Mutating a minibinder against 3,4-dihydroxyphthalate decarboxylase

The target is 3,4-dihydroxyphthalate decarboxylase from Terrabacter sp.

Target sequence: MSGGYAAERQLVADACRVAAARGLSDGFLGHVSLRIDEERLLIRCRGPQERGLAWTTAADVHLVDQGGAPGAPGELDGWSPPNELPLHVEVLRSRPEAASVVHVHPRAVVAADLAGLAIRPIVGAFDIPGAKLAAGGVPVYPRGVLVRNRGLALEMVAAMGKRPVVVLRGHGLTSSGGSVQEAVLRAISVDSLARLSLQIAAAGGAQADLPAEDLAALPDLGPGFNEGVAWRHEVARMG

Starting binder sequence: EKTFEELLEEFDKDDDDFDDDYDEDDTPQDKFRKKLMRVFAKRFYGIDGNLSEDEYYAILTRR

All structures and binding outcomes described here are computational predictions, and none comes from an experiment.

Trial 1 introduces F4Y in the binder's first helix and Y45L in its second, and the pair is predicted to weaken binding greatly. Beforehand, F4 rests against target L154 and E155, while Y45 only grazes target P142. The mutant cannot be placed reliably on the target, so neither mutation can be singled out. The starting design remains the incumbent, the best so far, on which each trial builds until a superior design replaces it.

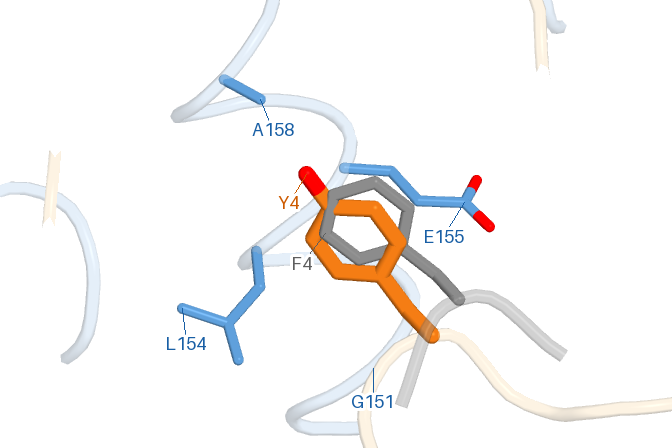
Binder F4Y beside target G151, L154, E155 and A158, with the old side chain gray, the new one orange and target residues blue. Each close-up shows one of several predicted models, with close polar atoms joined by dashes; the text goes by what most predictions agree on, which may be fewer bonds.

Trial 2 combines Q29F and F32H in the second helix, giving a better predicted binder that becomes the incumbent. Whereas Q29 meets only target P96, F29 covers target S94 too. Position 32 meanwhile gives up most of its contact with target L154. The broad ring at 29 may bury more surface, although the pair cannot show which mutation helps.

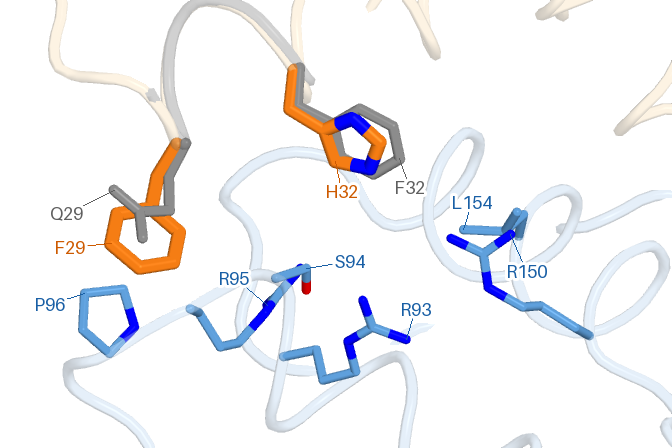
Binder Q29F and F32H with target S94, P96 and L154.

In trial 3, F40L in the second helix and Y56V in the third make the design far less likely to bind, by the model. In the incumbent, F40 nestles among target Y141, P142, E155, A158 and A159, and Y56 hydrogen-bonds to the backbone of target A158. The smaller replacements plausibly leave this region underfilled, but there is no dependable model of the mutant complex to confirm it.

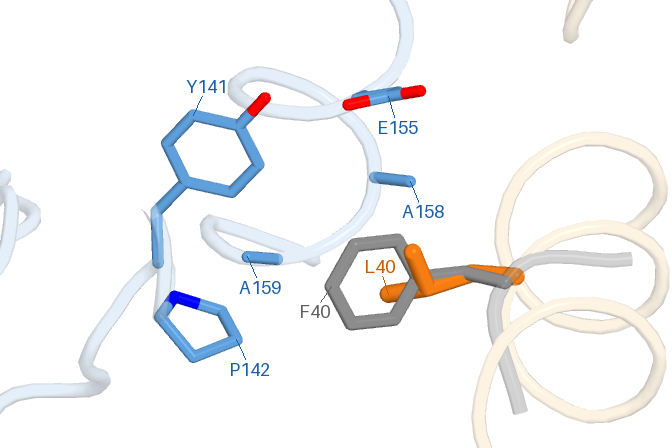
Binder F40L among target Y141, P142, E155, A158 and A159.

Trial 4 pairs Y57D in the third helix with R62W in the tail, and predicted binding is essentially unchanged. D57 trades the tyrosine's hydrogen bond to the backbone of target K162 for a salt bridge with target R163. W62 loses the arginine's salt bridge with target D113 and finds no lasting partner. Gains and losses may cancel, and the incumbent stays.

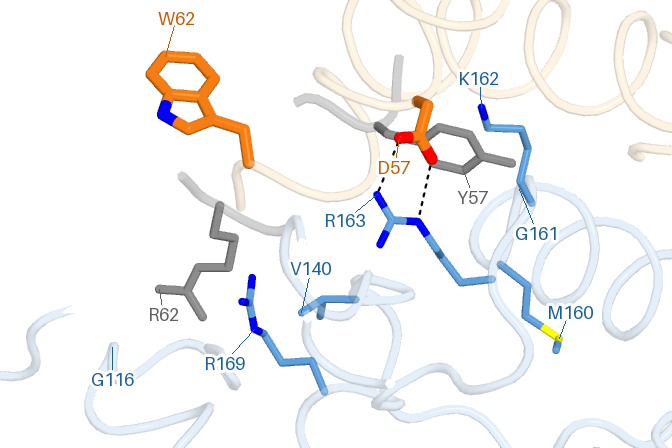
Binder Y57D and R62W with target G116, G161, K162, R163 and R169.

Trial 5, F44E in the second helix, is predicted to impair binding. F44 lies against target R143 and E155, whereas the glutamate merely brushes target P142 and forms no salt bridge with R143. Lost packing is a likely cause, perhaps compounded by repulsion from target E155.

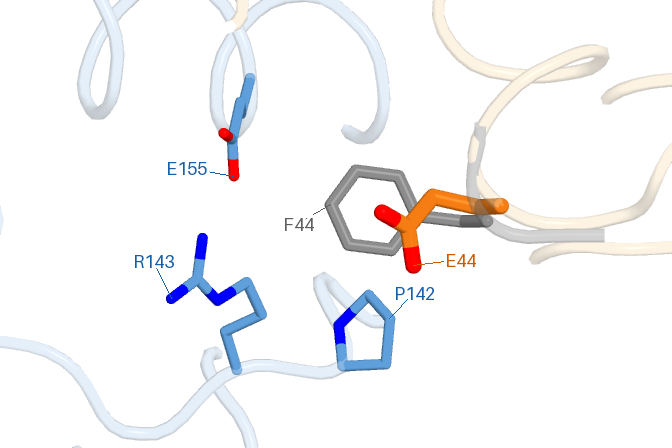
Binder F44E near target P142, R143 and E155.

Trial 6 makes F29T and Y57F, and the result is inferior by the score. T29 keeps contact with target P96 but not S94. Lacking a hydroxyl, F57 loses the hydrogen bond to the backbone of target K162 and settles against target M160 and G161. Either change could be responsible.

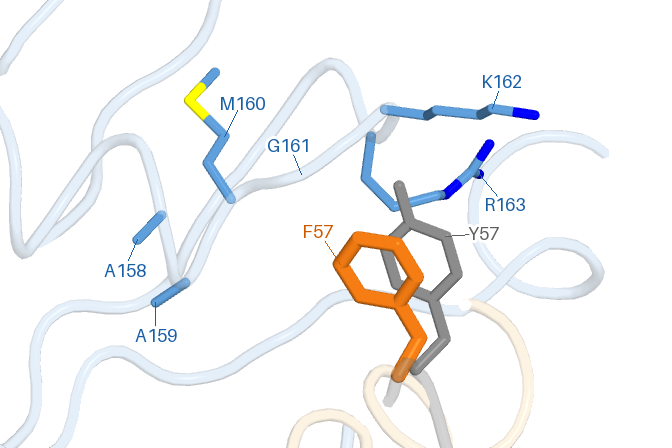
Binder Y57F alongside target M160, G161, K162 and R163.

Trial 7 applies F29T alone, which leaves predicted binding about level and is not kept. Threonine only skims target S94 and P96, so close aromatic packing there appears dispensable. This points to Y57F, alone or in combination, as the liability in trial 6.

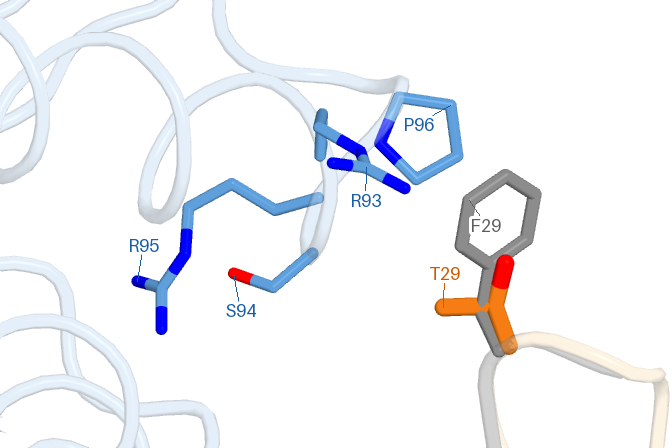
Binder F29T facing target R93, S94, R95 and P96.

In trial 8, M37Q in the second helix is predicted to strengthen binding slightly, and it joins the incumbent. Methionine has no persistent target contact, while glutamine lightly touches target A158 and G161. A polar amide may suit this edge of the interface, though such faint contacts explain little.

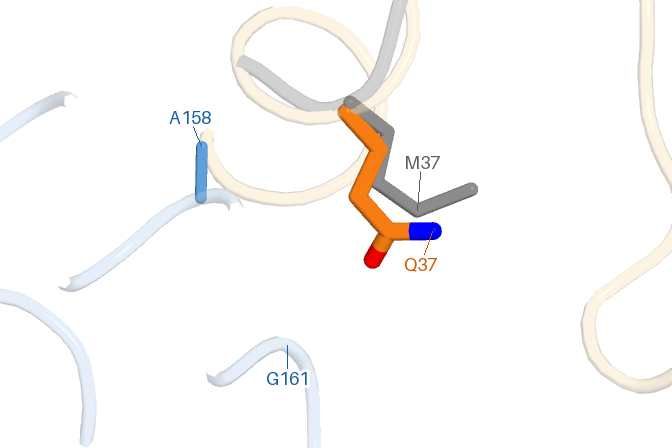
Binder M37Q near target A158 and G161.

Trial 9 introduces the loop mutations D14N and D19E, and the design is about as likely to bind as the incumbent, by the model. Neither position engages the target before or after, which fits the outcome, and neither mutation is retained.

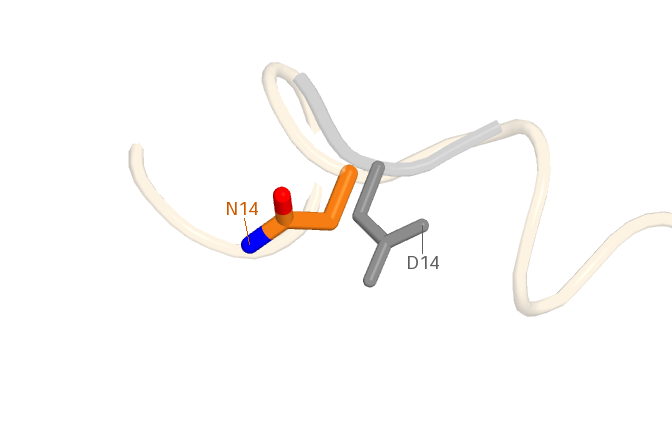
Binder D14N, with no target residue close enough to draw.

Trial 10 joins F44Y to T61R, in the third helix, and yields a poorer predicted binder. Y44 preserves the ring's packing and adds a hydrogen bond to target E155. T61 sits against target G137 and V138, whereas R61 reaches the backbone of target G136 and nears the like charge of target R120. The backbone hydrogen bond between binder L60 and target V140 also disappears. The two mutations' effects cannot be separated here.

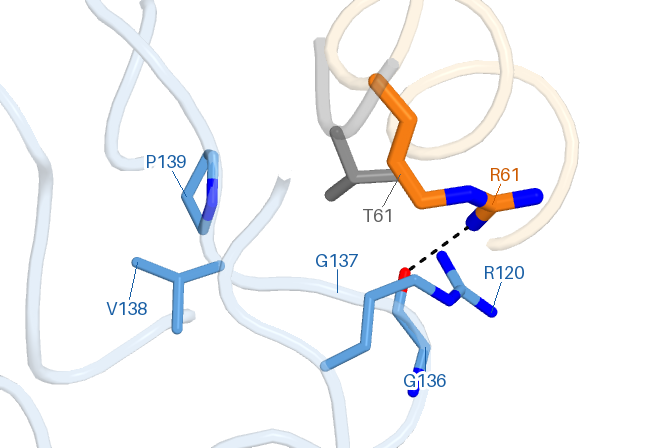
Binder T61R with target R120, G136, G137, V138 and P139.

Trial 11, R43N in the second helix, is roughly equal by the score, so the incumbent stands. Asparagine gives up the salt bridge with target E155 and replaces it with nothing. The bridge seems to contribute little, possibly because target R143 places another positive charge nearby.

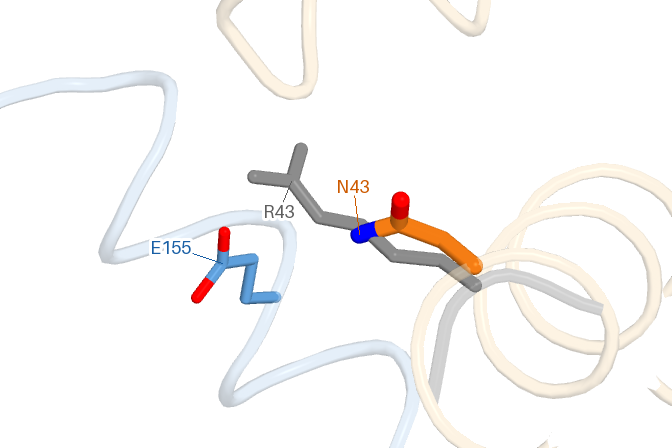
Binder R43N opposite target E155.

Trial 12 makes L60S in the third helix, which is predicted neither to improve nor to impair binding appreciably and is set aside. Leucine contacts target P139 and A159 and bonds through its backbone to target V140. Serine still meets P139 and hydrogen-bonds to the V140 backbone, so that link may matter more than hydrophobic bulk. Binder Y56 and Y57 lose their hydrogen bonds to the target at no net cost, perhaps offset by a new one from binder E53 to the backbone of target K162.

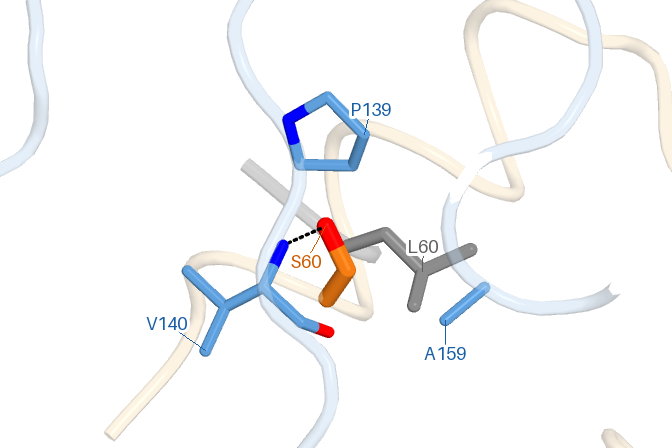
Binder L60S beside target P139, V140 and A159.

With F4S and F29M, trial 13 produces a much poorer predicted binder. S4 abandons the ring's packing against target L154 and E155 for hydrogen bonds to target N149 and G151, and M29 retains only target P96. The first helix appears to shift, as binder L7 moves onto the vacated surface and binder E5 loses its salt bridge with target R150. Together with trial 1, this suggests that F4 seats the helix, although it is not mutated alone in either.

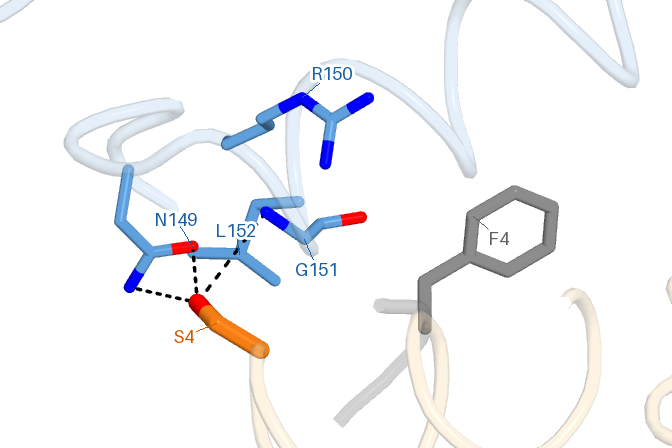
Binder F4S near target N149, R150, G151 and L152, with the old binder laid onto the new pose.

Trial 14 combines R33W, in the second helix, with Y56F and is far inferior by the score. Tryptophan removes the arginine's like-charge approach to target K162 and extends its contacts to target S94, R95 and V157. F56 leans on target A158 and A159 but loses the hydrogen bond to the A158 backbone, and binder L36 parts from target L154. Added packing is evidently no guarantee of improvement, and the contacts do not clearly explain so large a decline.

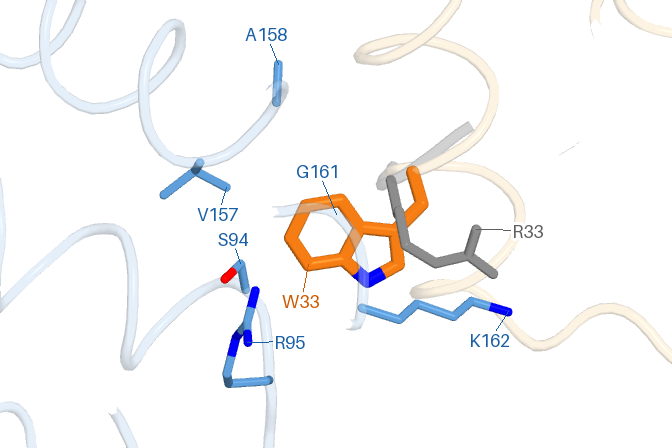
Binder R33W among target S94, R95, V157, G161 and K162.

In trial 15, the reversion F29Q is predicted to weaken binding. Glutamine holds target P96 but loses S94, which supports crediting Q29F in trial 2. Because threonine is tolerated with little contact, however, lost packing cannot be the whole reason. A long, flexible, polar side chain may simply fit this spot less well.

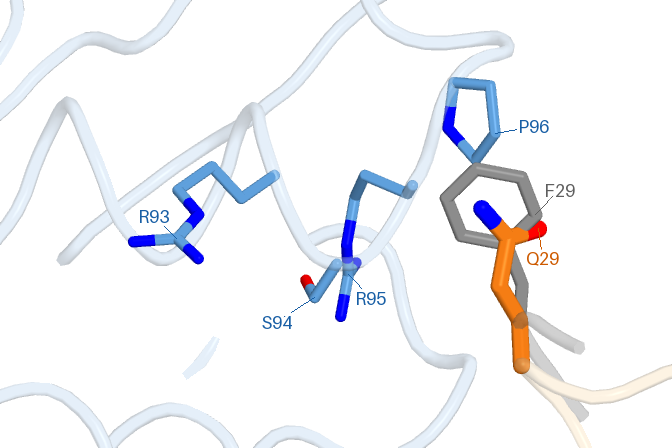
Binder F29Q facing target R93, S94, R95 and P96.

Trial 16 makes T61R alone, and the design is less likely to bind, by the model. Arginine again exchanges contact with target V138 for a hydrogen bond to the backbone of target G136, this time approaching target R163. The backbone bond between binder L60 and target V140 is again lost. Repulsion and a displaced backbone are plausible causes, and T61R could account for trial 10 without F44Y.

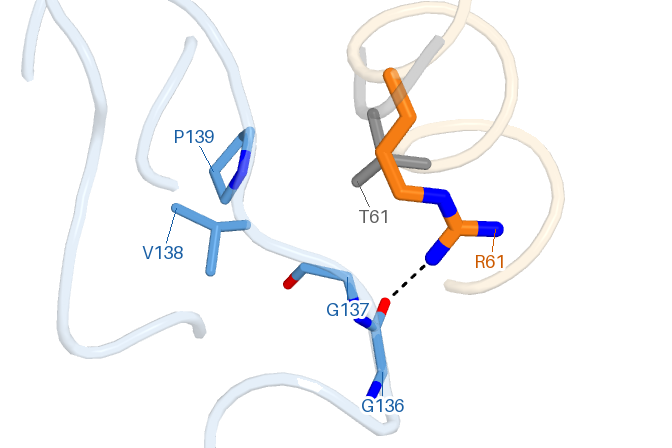
Binder T61R against target G136, G137, V138 and P139.

Trial 17 introduces the loop mutations D21L and D48K, which together are predicted to improve binding and are adopted. Neither position has a stable target contact before or after, so the contacts do not explain the gain. An effect on the binder's fold or its reduced negative charge is conceivable.

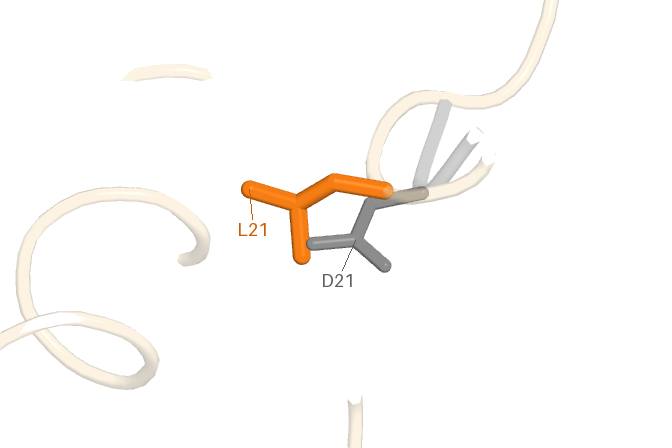
Binder D21L, with no target residue near enough to show.

The best design overall carries D21L, Q29F, F32H, M37Q and D48K. It is a far better predicted binder than the starting design, and its interface is modelled with moderate confidence.

Final binder sequence: EKTFEELLEEFDKDDDDFDDLYDEDDTPFDKHRKKLQRVFAKRFYGIKGNLSEDEYYAILTRR

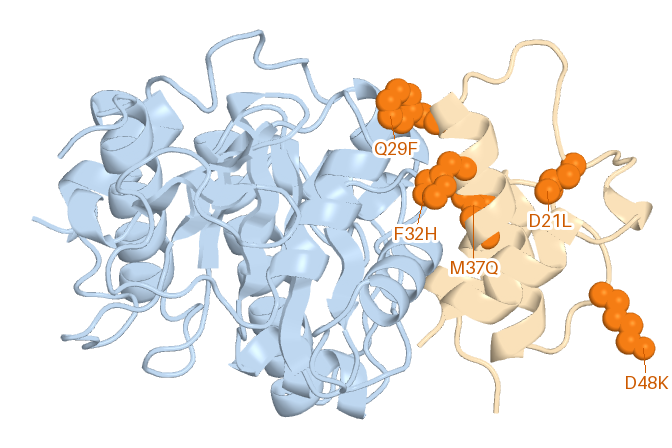
The whole final complex, with the target pale blue, the binder pale orange and side chains that differ from the start as orange spheres.

The predictions favor a binder that lays hydrophobic side chains across the target helix from L154 to A159 and the neighboring loop from Y141 to R143. Binder F4, L36, F40 and F44 provide this packing. The case for a ring is most direct at 44, since the evidence at 4 and 40 comes from paired mutations and L36 is untested. At binder position 29, facing target S94 and P96, phenylalanine or threonine is preferable to glutamine. Along the exposed target backbone, the predictions favor hydrogen-bonding partners: tyrosine rather than phenylalanine appears safer at binder positions 56 and 57, and either leucine or serine at 60 maintains a link to target V140. The salt bridge from binder R43 appears optional. The changes to avoid are glutamate at 44, arginine at 61 near the target's own arginines and, more tentatively, replacing F4 or F40 or placing tryptophan at 33.